# Reshaping an antibody interface with beta-L-arabinobiosidase

The target was beta-L-arabinobiosidase (HypBA2) from Bifidobacterium longum subsp. longum, in a sequence that may represent a single domain. Its binding site spanned neighbouring strands and their flanking loops.

Target sequence: TNVDSASKSTTNVAKDADVTGTTYAEKDTNYPAKNAVDGKTVMESFWGTKGSENKTDTLNIKFKDGKQKIDDIRLYFYQSSSSQTISGYAEPANYKLEYQKDDGTWAPIADQVRTPNYAGANYNRIQFTPVETTTIRVTFTPQAGMAVGVKEIEAYNT

Starting antibody Fv: VH: QVQLVQSGAEVKKPGASVKVSCKAFGYTFTGHALHWVRQAPGQGLEWVGWINPNSGNTNYAQKFQGRVTMTRDTSISTAYMELSRLRSDDTAVYYCARVYWGYDAFDIWGQGTMVTVSS VL: DIQMTQSPSSVSASVGDRVTIACRASESISSYLNWYQQRPGKAPQLLIYYASRLQSGVPSRFSGSGSGTDFTLTINSLQPEDFATYYCQQSWTYPYTFGGGTKLEIK

This is the structural model for those sequences.
């Protein structure tokens, strides 16, 4: 599409995205990858990596409406509490953001301003130099002894 | 000017402990992860672990688990690495290094602290 | 743990030469590969991050390439100040690991 000259949008373009290619996507049938893009930030709607033997796991997000201009990603993590039956989850130790170029190769999202700079317990906002892409991916490194739960990932052109 | 300044050289006997400090200047200490890397004489670089200075959360290489403790004092922008039950093969220069989230490259390094373990 | 294999372990070259140093990861690290220069008695300094991005203040004769498992550092038109040891380092997953180093000696 040719929407480069369009005005900015407040629409979350990651909602209902195709999550095919996500590692550990389907192993925990209660917390599948689609929960990260369903538009809900509630505590039991998350993609969960508990039980994964992978050192890192990657959430793959292909936008349903094709190529989008984005400059703002929001990540919402699940963390277990003493009042919950769902245990073993905390925000990741690290996360890495990439976008897919037109030739199919991956590039880092440049000039990131993260709020907070480290992975925050719930809400994380990442602002960056705009990119045009069909697909983003986020690779998570868990804290030692913990799993990663992603309640939602959102993407905007702000 | 952004820099990391480490404590001075240490000479220790086997079985002792050492605590190395790393003071940050010129940037918001709690906004960047701080990593520790060591280098034995004439050898390459070996990652020890890191600390999130804001939360105090740590991650250690398995080789050092149980012997290393990383802490910080945010009021003086200083991180510490303590290594216990020292052996002769712990003799090395110990570096602290800052990373920006996202790329995890070590963009600022301390000057290094030589720790010598000899009987 | 991801093993980083660096070659050659040493190289001798003349001022003005082009020097290439290879780094191979034991499994894919995407492009999360960084290069450092270490002069004798000094701390390492970052040259290249994310495989190919030049750190601020580093001369343009340094360049990096590669993705996945195979990476290359290139120094075009070698200068006397480039005498040092070079290390690659993966930042894909903990523990972060380094190559064994390449000592560059000027003939």
């Amino acid at each position: 599409t040719n929407v480069d000259s369009a005005s900015k949008s407040t629409t979350n373009v990651a909602k209902d995205a195709d999550v095919t290619g996500t590692t550990y996507a389907e192993k925990d049938t209660n917390y599948p990858a689609k929960n990260a893009v369903d538009g809900k930030t509630v505590m039991e709607s998350f993609w969960g990596t508990k039980g994964s033997e992978n050192k890192t796991d990657t959430l793959n997000i292909k936008f349903k409406d094709g190529k989008q201009k984005i400059d703002d990603i929001r990540l919402y993590f699940y963390q277990s509490s003493s009042s919950q039956t769902i245990s073993g989850y905390a925000e990741p130790a690290n996360y890495k953001l990439e976008y897919q170029k037109d030739d199919g190769t991956w590039a880092p999202i440049a000039d990131q301003v993260r709020t907070p700079n480290y992975a925050g317990a719930n809400y994380n906002r990442i602002q960056f130099t705009p990119v045009e892409t069909t697909t983003i991916r986020v690779t998570f490194t868990p804290q030692a002894g913990m799993a990663v739960g992603v309640k939602e990932i959102e993407a905007y052109n702000t | 000017q952004v820099q990391l300044v480490q404590s001075g050289a240490e000479v220790k006997k086997p079985g002792a402990s050492v605590k190395v400090s790393c003071k940050a200047f010129g940037y918001t200490f709690t906004g960047h992860a701080l990593h520790w890397v060591r280098q034995a004489p004439g050898q390459g670089l070996e990652w020890v672990g890191w600390i999130n200075p804001n939360s105090g959360n740590t991650n250690y290489a398995q080789k050092f688990q149980g012997r290393v403790t990383m802490t910080r004092d945010t009021s003086i922008s200083t991180a510490y690495m303590e290594l216990s039950r020292l052996r002769s093969d712990d003799t090395a220069v110990y570096y602290c290094a800052r990373v920006y989230w996202g790329y995890d490259a070590f963009d600022i390094w301390g000057q290094g602290t030589m720790v010598t373990v000899s009987s | 743990d991801i093993q980083m294999t660096q070659s050659p372990s040493s190289v001798s070259a003349s001022v003005g030469d082009r020097v290439t140093i290879a780094c191979r990861a034991s499994e894919s690290i995407s492009s999360y590969l960084n290069w450092y220069q270490q002069r004798p008695g000094k701390a390492p300094q970052l040259l290249i991050y994310y495989a190919s991005r030049l750190q601020s203040g580093v001369p343009s004769r340094f360049s990096g390439s590669g993705s996945g498992t195979d990476f290359t550092l290139t120094i075009n038109s070698l200068q006397p100040e480039d005498f040092a040891t070079y290390y690659c380092q993966q930042s894909w997953t903990y523990p972060y690991t380094f190559g064994g180093g390449t000592k560059l000696e000027i003939k």

All structures and binding outcomes here were computed, and none was measured. Residues are numbered sequentially along each chain.

## Heavy-chain CDR2 and CDR3

With heavy-chain N54R and G102A, the antibody was predicted to bind more tightly and became the working design. Arg54 kept the packing against target Tyr118 but lost asparagine's hydrogen bond to it. Ala102 rested against target Gln112, whereas glycine had only grazed the surface. The added methyl may have helped, but neither substitution was tested alone, and polar contacts with target Asn94 and Lys96 were lost.

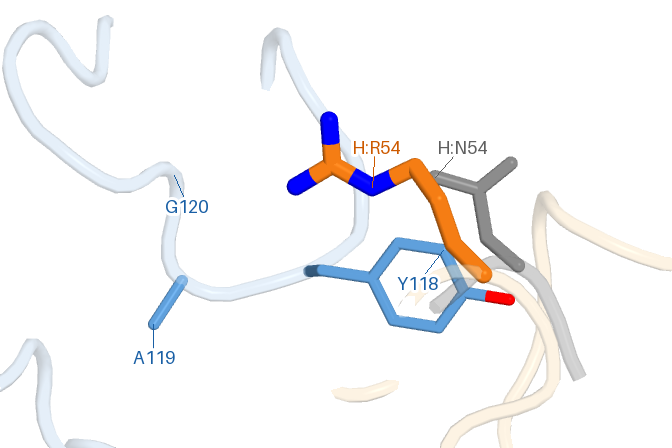
Heavy-chain N54R near target Tyr118, with the old side chain gray, the new one orange and target residues blue. Throughout, dashed lines are the polar contacts of just the one model drawn; the text goes by what most predictions agree on, which may be fewer bonds.

## Light-chain CDR2

Light-chain Y50A gave far tighter predicted binding and was kept. Tyrosine had packed against target Pro108, which alanine scarcely reached, but heavy-chain Tyr103 gained a hydrogen bond to the backbone of target Asp111. Removing the bulky ring may have let the neighbouring heavy-chain loop settle better.

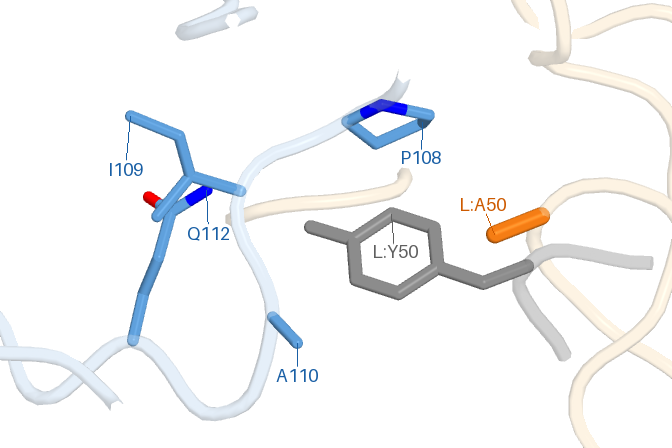
Light-chain Y50A beside target Pro108, Ile109, Ala110 and Gln112.

## Around heavy-chain CDR3

Heavy-chain Y100W, W101Y and A102G left predicted binding about the same and were set aside. Tyr101 covered target Asn117 and Tyr118 as tryptophan had. Position 100 lost its hydrogen bond to the target's Gln112 backbone, and position 102 its packing there. New hydrogen bonds, including one from heavy-chain His32 to target Asn117, may have compensated.

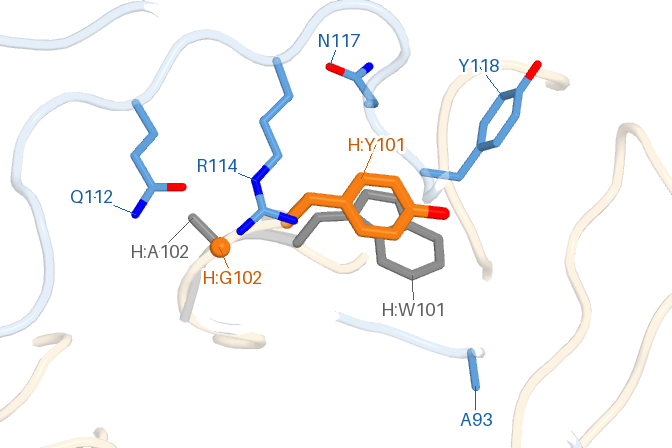
Heavy-chain W101Y and A102G near target Gln112, Asn117 and Tyr118.

A design with heavy-chain R54N, V99L and A102G was predicted to bind about equally well and was not kept. Asn54 regained its hydrogen bond to target Tyr118, while neither residue at 99 made steady contact. Heavy-chain Tyr103 engaged target Gln112 as positions 100 and 102 released it.

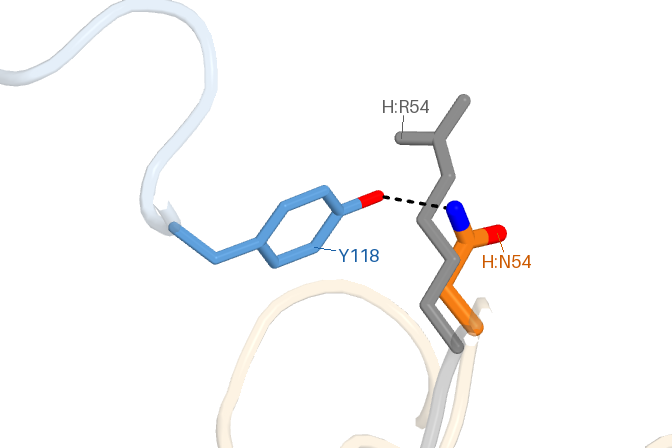
Heavy-chain R54N beside target Tyr118.

Combining heavy-chain R54N, N59I and A102G also made little predicted difference, so the working design stood. Asn54 packed against target Tyr118 like arginine, position 59 stayed peripheral, and Gly102 gave up the packing against target Gln112. Apparently neither Arg54 nor Ala102 was essential in this background.

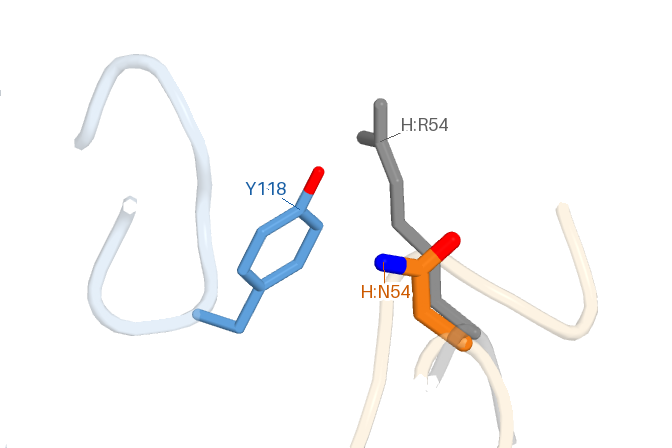
Heavy-chain R54N with target Tyr118.

Heavy-chain G31F, A102Y and D104N with light-chain Y94N gave a design predicted to bind far more weakly, and it was dropped. Previously, Gly31 had hydrogen-bonded through its backbone to target Asn117, and Tyr94 had engaged target Lys55, Asn94 and Thr141. The new complex could not be modelled reliably, so contacts could not explain the loss.

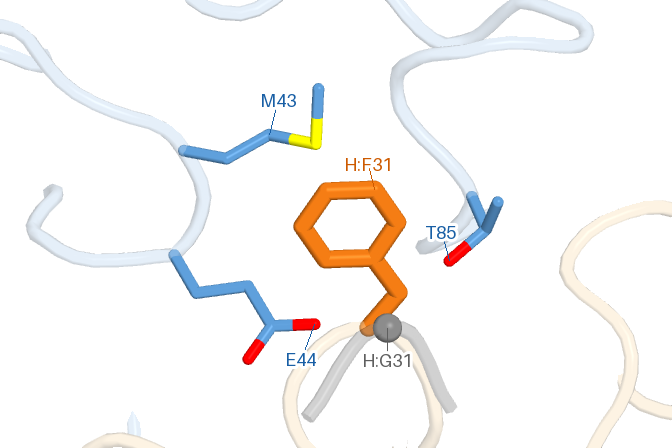
Heavy-chain G31F, with the old binder laid onto the new pose, near target Met43, Glu44 and Thr85.

Heavy-chain R54N, V99I, Y100W and W101Y tightened predicted binding slightly, and all were carried forward. Tyr101 preserved the packing against target Asn117 and Tyr118, adding packing and a backbone hydrogen bond with target Asn94. Heavy-chain His32 also bonded to target Asn117. Asn54 only skimmed the target, and Ile99 and Trp100 made no steady contact, leaving Tyr101 a plausible but unproven contributor.

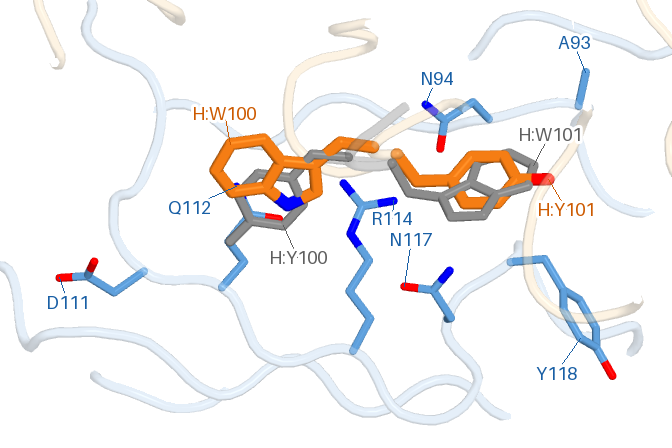
Heavy-chain W101Y and Y100W near target Asn94, Gln112, Asn117 and Tyr118.

## Light-chain CDR1 and CDR2

The design carrying light-chain S31Y, Y32D and A50M was predicted to bind far more weakly and was discarded. Tyr32 had spanned target Lys96, Glu98 and Pro108 and bonded to the Leu97 backbone. Asp32 held only Lys96, though with a salt bridge. Tyr31 and Met50 both packed against target Pro108. Losing the broad aromatic contact, or restoring bulk at 50, may have outweighed these additions.

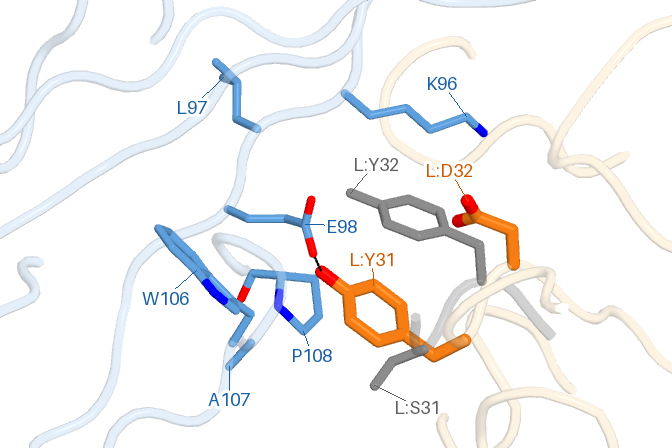
Light-chain S31Y and Y32D near target Lys96, Glu98 and Pro108.

## The CDR3 loops and heavy-chain CDR1

After heavy-chain I99V and Y101N, predicted binding was far weaker, and the pair was rejected. Asn101 still met target Asn117 and Tyr118 but lacked tyrosine's contacts with Asn94. Heavy-chain Tyr103 also lost its hydrogen bonds to the target backbone at Ile109 and Asp111. Position 99 still made no steady contact.

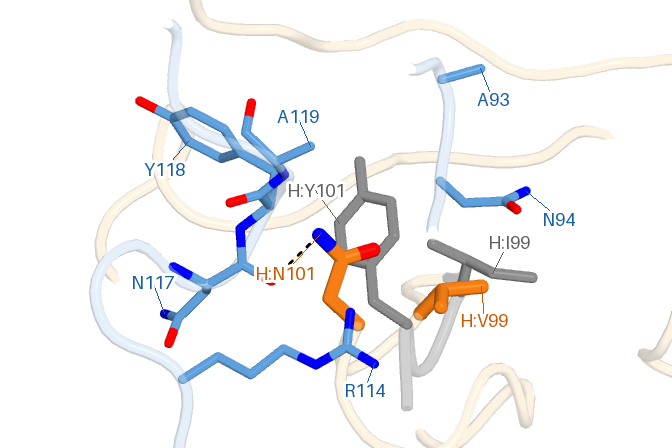
Heavy-chain Y101N and I99V near target Asn94, Asn117 and Tyr118.

Heavy-chain H32Y and Y101H plus light-chain T93I left predicted binding essentially level and were not adopted. Tyr32 added packing against target Asn117. His101 stayed against target Asn117 and Tyr118, trading Asn94 contacts for a backbone hydrogen bond to Arg114. Ile93 packed against target Lys55 and Thr56, a loop that threonine had only brushed.

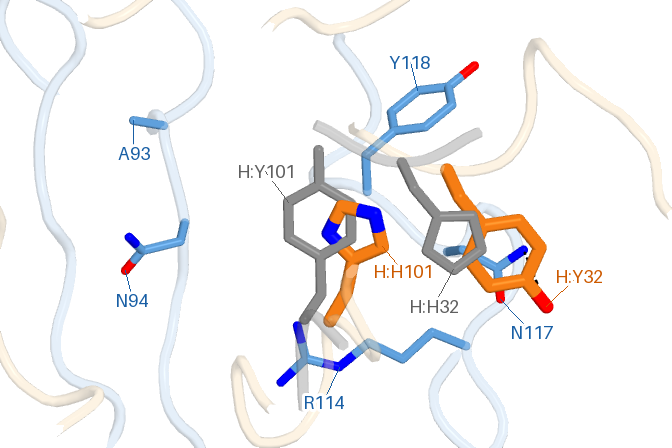
Heavy-chain Y101H and H32Y near target Arg114, Asn117 and Tyr118.

With heavy-chain I99V and Y101Q, predicted binding hardly moved, and the working design stayed. Gln101 gave up target Asn94 but packed against Asn117 and Tyr118 and bonded to the Ala93 backbone. Only this residue differed from the Asn101 design, suggesting that glutamine's extra reach mattered and a ring was not required.

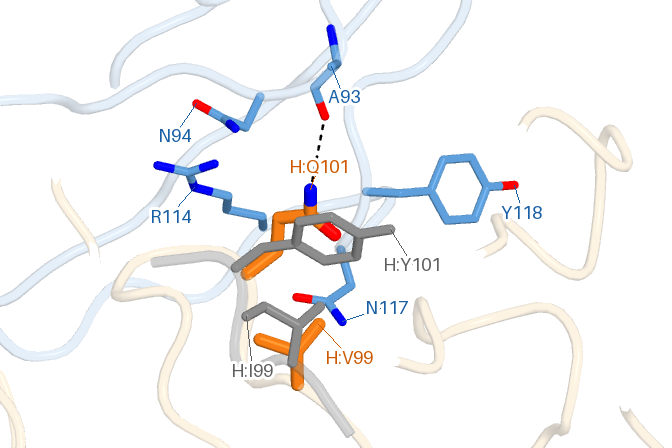
Heavy-chain Y101Q and I99V near target Ala93, Asn117 and Tyr118.

Heavy-chain H32Y and Y101H with light-chain T93D produced a design predicted to bind more weakly, which was dropped. Tyr32 and His101 repeated their contacts from the Ile93 design, so the difference traced to Asp93. It formed a salt bridge with target Lys55, while light-chain Asp1 lost its own. Isoleucine had also displaced that bridge, so the cost may have come from stripping water from aspartate's charge.

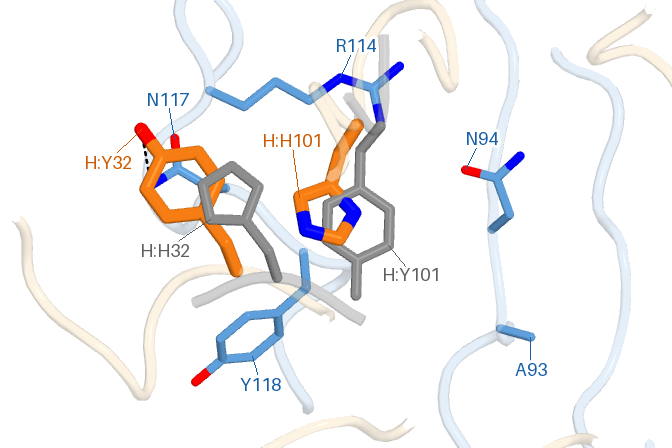
Heavy-chain Y101H and H32Y beside target Asn94, Arg114, Asn117 and Tyr118.

Bearing heavy-chain G31S, H32Y, A33F and Y101H, the antibody was predicted to bind slightly more tightly and became the working design. Phe33 packed against target Tyr118, where alanine had made no steady contact, and Ser31 firmed up glycine's glancing contact with a backbone hydrogen bond to target Asn117. Tyr32 and His101 both lay against that asparagine. Their earlier designs had shown no gain, so positions 31 and 33 may have contributed, though neither was isolated.

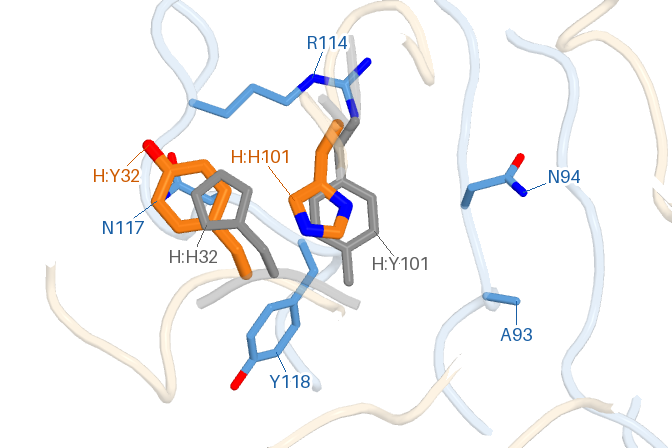
Heavy-chain Y101H and H32Y with target Arg114, Asn117 and Tyr118.

Heavy-chain I99M weakened predicted binding and was not kept. Isoleucine had made no steady contact, and methionine only grazed target Asn117. Yet heavy-chain Asn54 and light-chain Tyr32 lost hydrogen bonds to the target, and light-chain Ala50 lost its packing. The longer side chain may have shifted the loops indirectly.

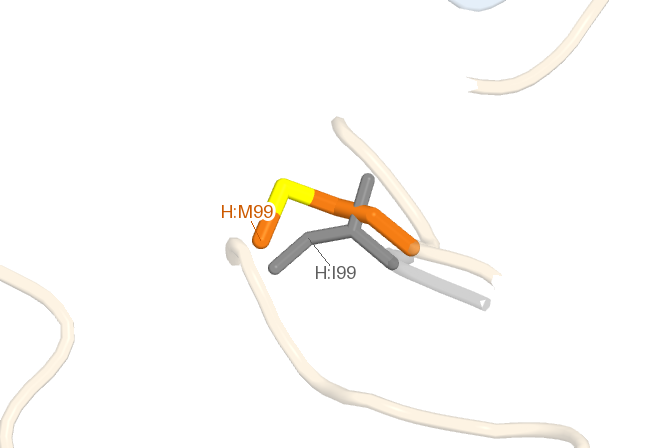
Heavy-chain I99M, with no target residue close enough to be drawn.

## The whole interface

The best design carried heavy-chain G31S, H32Y, A33F, V99I, Y100W, W101H and G102A with light-chain Y50A. It was predicted to bind far more tightly than the starting antibody, with a confidently modelled interface.

Final design: VH: QVQLVQSGAEVKKPGASVKVSCKAFGYTFTSYFLHWVRQAPGQGLEWVGWINPNSGNTNYAQKFQGRVTMTRDTSISTAYMELSRLRSDDTAVYYCARIWHAYDAFDIWGQGTMVTVSS VL: DIQMTQSPSSVSASVGDRVTIACRASESISSYLNWYQQRPGKAPQLLIYAASRLQSGVPSRFSGSGSGTDFTLTINSLQPEDFATYYCQQSWTYPYTFGGGTKLEIK

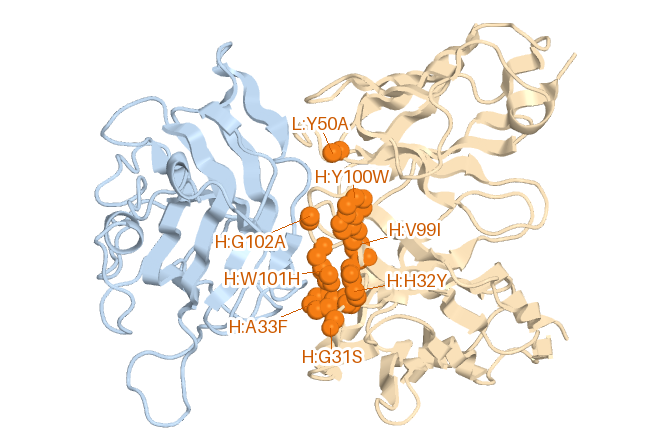
The final complex, with the target pale blue, the binder pale orange and side chains that differ from the start as orange spheres.

The predictions favored rings around target Asn117 and Tyr118, supplied by heavy-chain Tyr32, Phe33 and His101, although tyrosine or glutamine also served at 101. Across the target's strands, the favored designs kept the aromatic light-chain Tyr32, Trp92 and Tyr94. The clearest single preference was for a small side chain at light-chain 50, with heavy-chain Tyr103 hydrogen-bonding to the nearby target backbone.

The predictions disfavored asparagine at heavy-chain 101, methionine at heavy-chain 99 and aspartate at light-chain 93, as well as aspartate at light-chain 32 combined with bulkier residues at 31 and 50. A new salt bridge to a target lysine was no guarantee of tighter predicted binding.